# Comparing minibinder variants against RuvC

The target is crossover junction endodeoxyribonuclease RuvC from Bacteria candidate phyla.

Target sequence: MRVLGIDPGTERTGYGIIETLTGQGCSSYKMIDYGCIVTSRELSLAQRLIIIRQNLTAIISQYHPDTASVEEIFFSKNMKTAISVSHARGVILLTMAEAGINVFEYTPLQVKSTVCGDGHASKVQIQKVVKLLLSLDHVPKPDDAADGLAIAICHIQTDKIRKLTDIHRK

Starting minibinder sequence: HRKFTERNQLQFKQFFVVLEVLSSRYDNKEYKDLYAEYLDFYGKIRRNGLGVSYDEYRDLFNRYLRLIQKLLDQ

Predicted starting complex, target first:
């Protein structure tokens, strides 16, 4: 299973692509790629959203993810940031739907809890756990890309936990 | 007289899946030993449901946190 994790934003959209290898009683995660879609603040909102869609379409064509994992909005802090994230999320969801890719959404709390356990983790601790789980030489940069990888891991781990719990699962 | 709850079971499973990856990924005796104890306790959950020992769970919980903190300090 190949998962595309996405950290939405109009100026910066982080992404990470992870493939799970299953079989022979062993689970392993393979980091395929990660990065950040950056749009110029000199462009109109519409032009920046076009760039996000174009870049995501290219990523889908190159890597053929089976599933997308997207961070859910938390509206309690900065209204400008929340609005920006909402626009980017709209384009991301549309792009995935046009490509026939199922989308799963996770809150920041779910990402922390699932990736690190009981949710005591700082952002730095999450990034270090991402490095360990993926056997990377360095913590991924930029931070947006590390967040994209964490969001992908969150979906993979949630799916595994669900399979441990759900007796009806086949 | 604390009881093992559904919330504790979720926390246990979250740690369990991380340990599975670490144990599979690294040839490290400490990871493999703790994973084996987690696997044994999961067997107890499957047999006894929420009737498992809270004290045993708490020991495994604390040992996981200590292991992760040790790794994060490297």
């Amino acid at each position: 299973m190949r998962v595309l994790g996405i950290d939405p934003g109009t100026e910066r959209t982080g992404y990470g692509i992870i493939e799970t290898l299953t079989g022979q009683g062993c689970s392993s995660y393979k980091m395929i790629d990660y990065g950040c879609i950056v749009t110029s603040r000199e462009l109109s909102l519409a032009q920046r959203l076009i760039i996000i869609r174009q870049n995501l379409t290219a990523i889908i064509s190159q890597y053929h993810p089976d599933t997308a994992s997207v961070e859910e909005i938390f509206f309690s802090k900065n209204m400008k940031t929340a609005i920006s994230v909402s626009h980017a999320r709209g384009v991301i969801l549309l792009t995935m739907a046009e490509a026939g890719i199922n989308v799963f959404e996770y809150t920041p709390l779910q990402v922390k809890s699932t990736v690190c356990g009981d949710g005591h983790a700082s952002k730095v601790q999450i990034q270090k756990v991402v490095k360990l789980l993926l056997s990377l030489d360095h913590v991924p940069k930029p931070d947006d890309a590390a967040d994209g990888l964490a969001i992908a891991i969150c979906h993979i781990q949630t799916d595994k936990i669900r399979k441990l719990t759900d007796i009806h699962r086949k | 007289h604390r009881k093992f709850t559904e919330r504790n079971q979720l926390q246990f499973k979250q740690f369990f899946v991380v340990l599975e990856v670490l144990s599979s990924r690294y040839d490290n005796k400490e990871y493999k030993d703790l994973y084996a104890e987690y696997l044994d306790f999961y067997g107890k959950i499957r047999r006894n449901g929420l009737g498992v020992s809270y004290d045993e769970y708490r020991d495994l919980f604390n040992r996981y946190l200590r292991l992760i903190q040790k790794l994060l300090d490297q």

All structures and binding outcomes here are computed predictions, and none is a measurement.

## Candidate 1: K13Y and L72I

Following K13Y and L72I, the binder is predicted to hold the target more tightly than the starting design does. In binder helix 1, Tyr13 gives up lysine's hydrogen bond to target Thr165 but lies against Ile161, Leu164 and Thr165, a largely nonpolar patch that may suit a ring. In helix 3, Ile72 keeps leucine's contacts with target Gln125 and Lys128. Neither substitution can be credited alone, and both carry forward as the current lead.

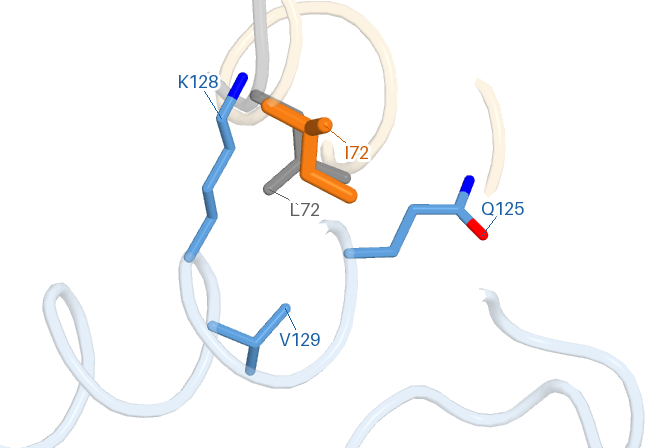
L72I beside target Gln125, Lys128 and Val129, with the old side chain gray, the new one orange and target residues blue. Each close-up shows one of several predicted models, with close polar atoms joined by dashes; the description keeps to bonds found in a majority of the models.

## Candidate 2: F15Q

For the F15Q variant, modelled binding is far better. Phe15, in binder helix 1, simply rests on target Gly117, whereas Gln15 also hydrogen-bonds to its backbone. Binder Tyr64 now meets the same target loop, touching Cys116 and Gly117 and hydrogen-bonding to the Cys116 backbone. Glycine leaves its backbone accessible, which probably favors an amide over a phenyl ring. F15Q joins the current lead.

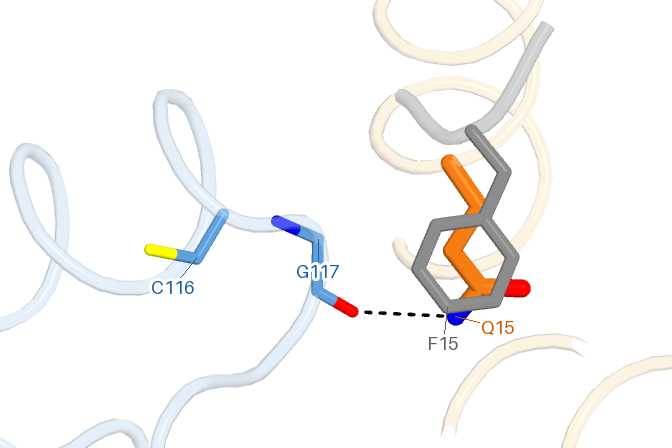
F15Q beside target Cys116 and Gly117.

## Candidate 3: V18I and I72S

If we introduce V18I and I72S, we can expect steady binding. Binder Val18 only grazes the target, while the larger Ile18 settles against target Val115 and Cys116. Binder Ser72 keeps target Gln125 but lets go of Lys128. Gains and losses may cancel, and neither substitution is kept.

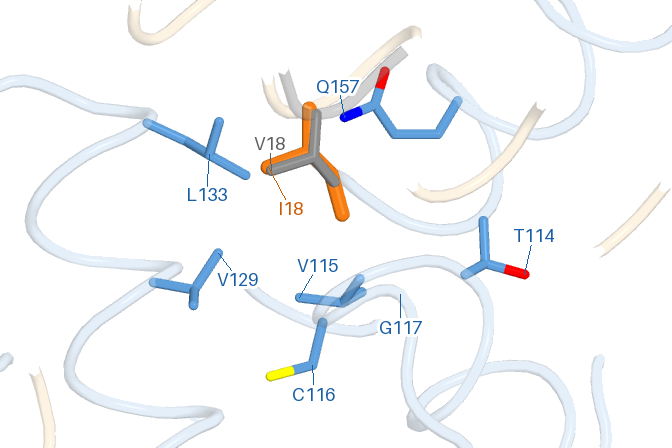
V18I among target residues including Val115, Cys116 and Leu133.

## Candidate 4: V17Q

Engineered into the current lead, V17Q greatly loosens predicted binding. Val17, in binder helix 1, sits against target Gln157 and Ile161. Glutamine keeps both, reaches Lys160 and hydrogen-bonds to the Gln157 backbone, yet binder Phe16 loses target Leu164 and binder Val21 loses target Tyr29. Burying a polar amide may cost more than the new bond repays. Val17 stays.

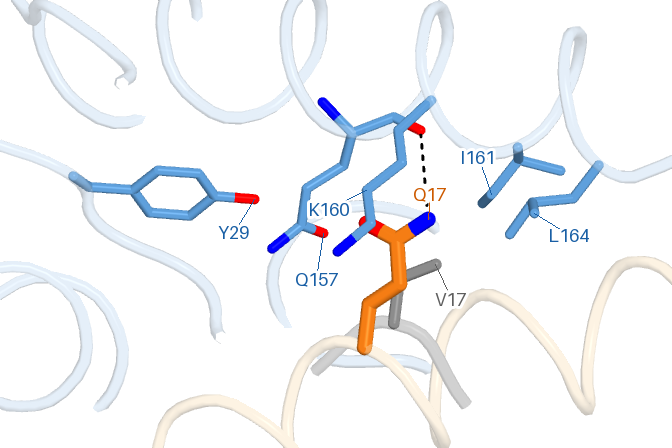
V17Q with target Tyr29, Gln157, Lys160, Ile161 and Leu164.

## Candidate 5: Y31V and F61S

The model says Y31V with F61S strengthens the interface. Binder position 31, in helix 2, has no lasting target contact before or after, and Ser61 in helix 3 drops phenylalanine's faint touch on target Gly117. Elsewhere, binder Leu22 gains target Leu132 and Leu133, while binder Ile72 loses its backbone hydrogen bond to target Lys128. Contacts at the substituted sites do not explain the gain, though the helices may settle differently. Both substitutions enter the current lead.

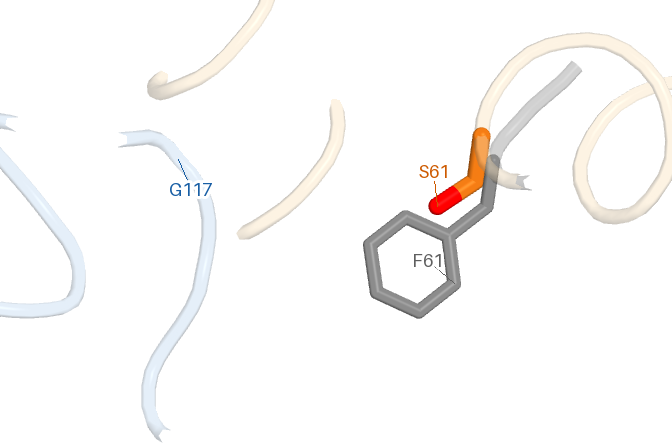
F61S near target Gly117.

## Candidate 6: V17M

Following V17M, the binder is expected to bind about as tightly as the current lead. Met17 keeps target Lys160, trades Ile161 for Leu164, and hydrogen-bonds through its own backbone to Gln157. Since methionine is tolerated and the similarly sized glutamine is not, nonpolar character probably matters more than length here. The lead keeps valine.

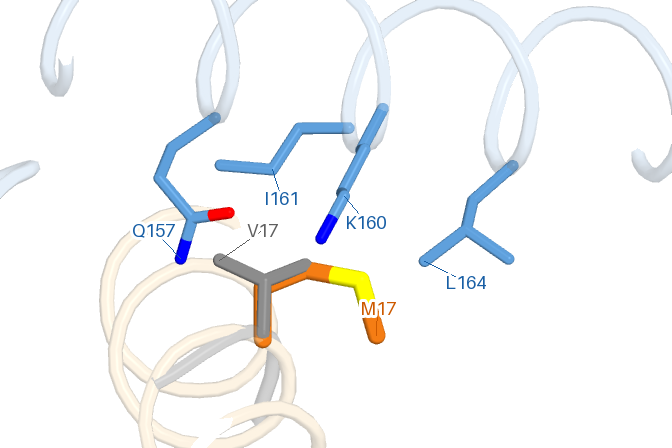
V17M with target Gln157, Lys160, Ile161 and Leu164.

## Candidate 7: R25M

For the R25M variant, computed binding is about the same. Arg25, at the end of binder helix 1, hydrogen-bonds to target Ser135 and the backbones of Tyr29 and Leu133. Methionine loses these bonds but lies along Leu133, Leu134 and Ser135. Binder Tyr26 also loses its bond to target Ser135, so this polar network appears dispensable. R25M is not adopted.

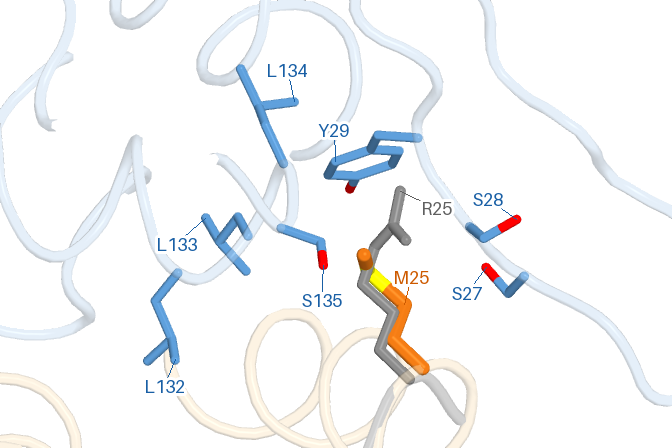
R25M near target Tyr29 and Leu132 through Ser135.

## Candidate 8: V21I and Y64F

If we introduce V21I and Y64F, predicted binding holds steady. Binder Ile21 adds target Ser27 to valine's contacts with Tyr29 and Leu133. Binder Phe64 stays on target Cys116 and Gly117 but lacks the hydroxyl that bonds to their loop. The substitutions could be individually neutral or offsetting, and the current lead stands.

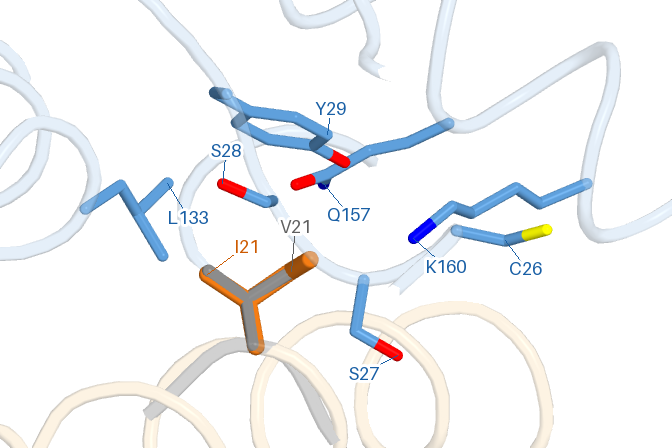
V21I near target Ser27, Tyr29 and Leu133.

## Candidate 9: Y64F

Engineered into the current lead alone, Y64F preserves modelled binding. The ring in binder helix 3 again covers target Cys116 and Gly117 without the hydrogen bond. That bond therefore seems to add little, and V21I looks roughly neutral too. Tyr64 is retained.

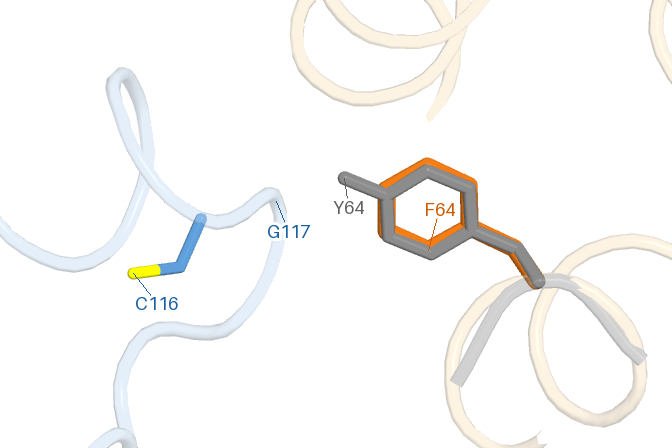
Y64F beside target Cys116 and Gly117.

## Candidate 10: E20D and R25K

The model says E20D with R25K leaves binding strength about the same. In binder helix 1, the shorter Asp20 exchanges a salt bridge with target Lys160 for a hydrogen bond to Ser27. Binder Lys25 still bonds to the target Tyr29 backbone and touches Leu133, but loses arginine's other hydrogen bonds. The salt bridge appears optional, and neither substitution carries forward.

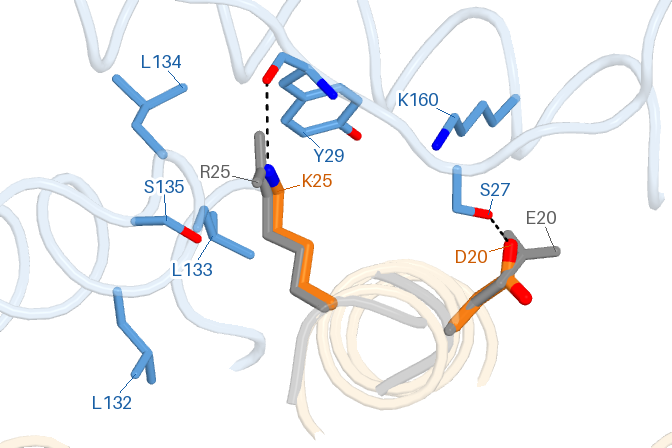
E20D and R25K with target Ser27, Tyr29, Leu133 and Lys160.

## Candidate 11: L71F

Following L71F, predicted affinity roughly matches the current lead's. Both leucine and phenylalanine lean on target Leu132 from binder helix 3, suggesting that extra nonpolar bulk buys little there. Leu71 stays.

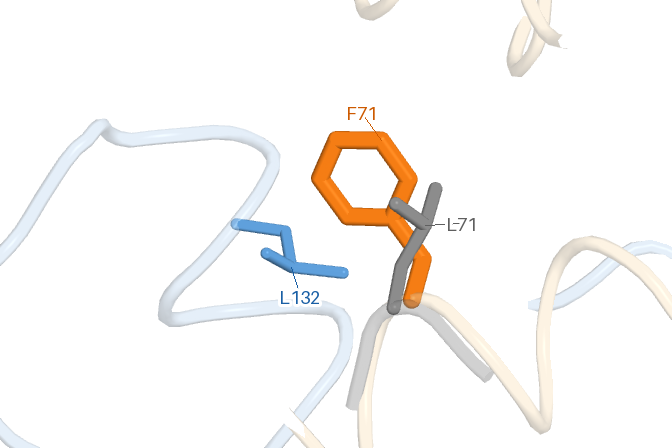
L71F beside target Leu132.

## Candidate 12: Q14E and R25K

For the variant with Q14E and R25K, the modelled interface binds much as before. Binder Glu14 keeps glutamine's contacts with target Ser113, Thr114 and Ile161, so the added charge seems tolerated. Binder Lys25 again retains only the Tyr29 bond from arginine's hydrogen bonds to the target. The current lead is unchanged.

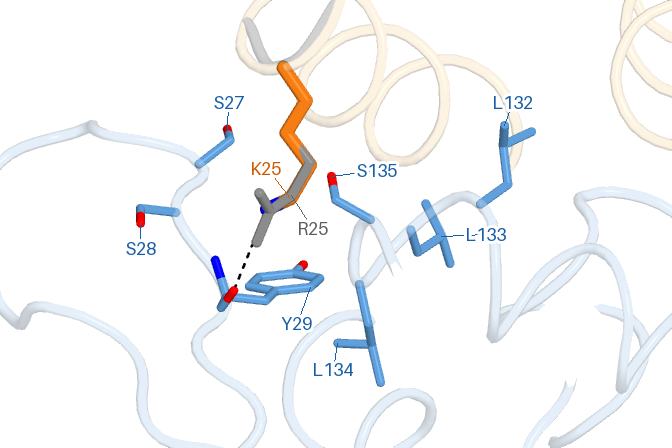
R25K near target Tyr29, Leu133 and Ser135.

## Candidate 13: Y13I

If we introduce Y13I, we expect similar binding. Binder Ile13 covers target Ile161, Leu164 and Thr165 just as tyrosine does, so the patch seems to accept nonpolar surface with or without a ring. Tyr13 remains.

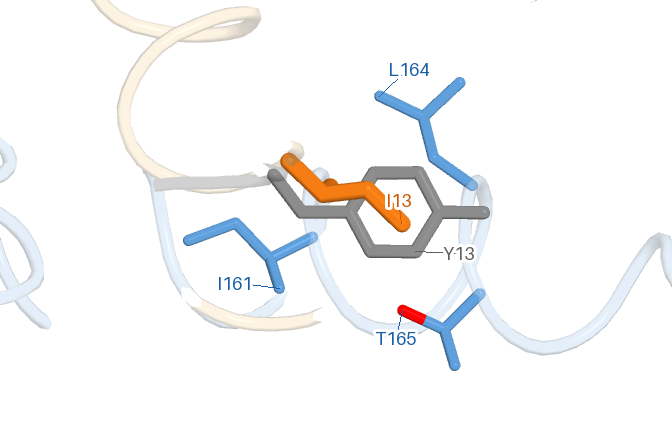
Y13I with target Ile161, Leu164 and Thr165.

## Candidate 14: V21A and Y64F

Engineered into the current lead, V21A and Y64F maintain predicted binding. The binder's small Ala21 keeps target Tyr29 but no longer reaches Leu133, and binder Phe64 again forgoes the bond to target Cys116. Position 21 apparently accepts nonpolar side chains of several sizes. Neither substitution is kept.

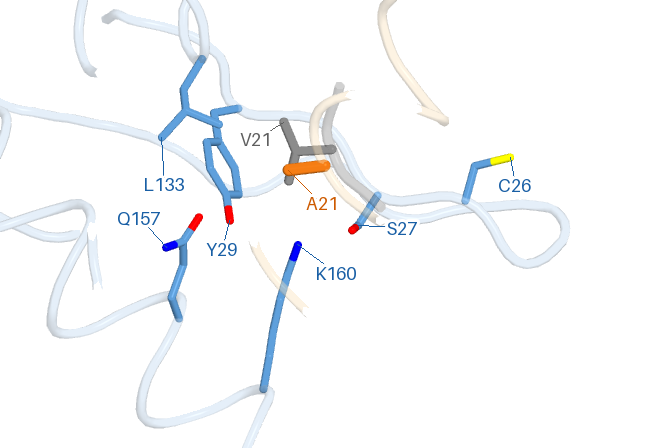
V21A near target Tyr29 and Leu133.

## Candidate 15: R25A and L71P

The model says R25A with L71P leaves overall binding intact. Binder Ala25 sheds arginine's hydrogen bonds and only brushes target Ser135. Binder Pro71 leaves target Leu132, and its neighbor Ile72 loses target Gln125 and Lys128. Proline may reshape the end of helix 3, where the backbones of binder Ile68 and Gln69 now bond to target Lys128, perhaps compensating. The current lead stands.

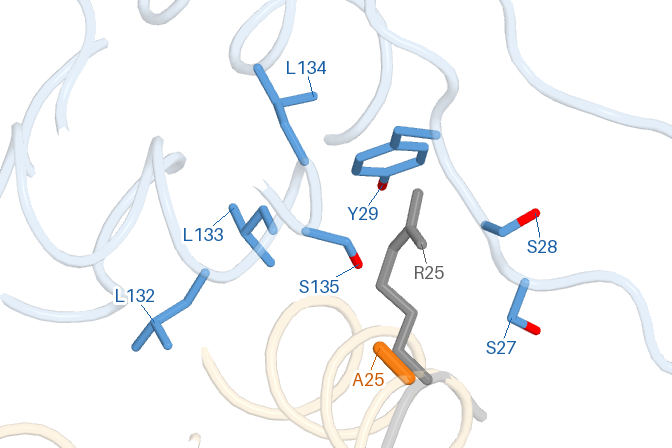
R25A near target Tyr29, Leu133 and Ser135.

## Candidate 16: Q15F and I72V

Following Q15F and I72V, the binder is predicted to bind less tightly. Binder Phe15 cannot make glutamine's hydrogen bond to target Gly117, and binder Val72 keeps target Lys128 and Val129 but loses Gln125. Candidate 2 points to position 15 as the likely cause, though I72V may contribute. Both are set aside.

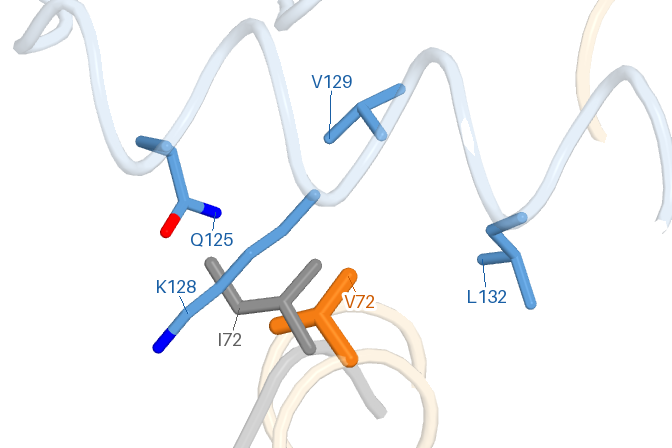
I72V with target Gln125, Lys128, Val129 and Leu132.

## What RuvC wants from a binder

The best design overall is candidate 5, carrying K13Y, F15Q, Y31V, F61S and L72I. Its interface is modelled confidently, and it is predicted to bind far better than the start.

Its sequence: HRKFTERNQLQFYQQFVVLEVLSSRYDNKEVKDLYAEYLDFYGKIRRNGLGVSYDEYRDLSNRYLRLIQKLIDQ

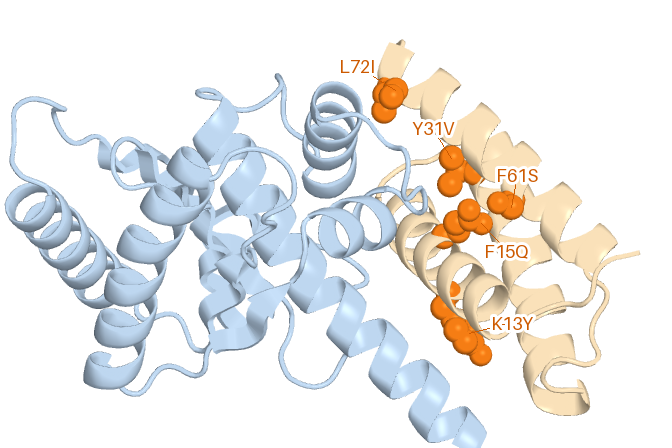
The whole final complex, with the target pale blue, the binder pale orange and side chains that differ from the start as orange spheres.

Binder helix 1 carries most of the interface. The predictions most clearly favor glutamine at position 15, bonding to the target Gly117 backbone, and a nonpolar valine or methionine at 17, facing the target helix around Gln157 and Lys160. Binder Tyr13 and Phe16 cover more of that helix, with isoleucine serving equally at 13, while binder Val21 and Leu22 meet target Leu133. From helix 3, an aromatic ring at 64 lies on target Cys116 and Gly117, and Ile72 rests on target Gln125, Lys128 and Val129. Binder Val31 and Ser61 are favored as a pair, without steady target contact.

Binder positions 14, 20, 21, 25 and 71 tolerate the substitutions tried, even where hydrogen bonds or a salt bridge disappear. What the predictions advise against is phenylalanine at 15 and glutamine at 17: the amide belongs beside the target's glycine loop, and the nonpolar side chain against its helix.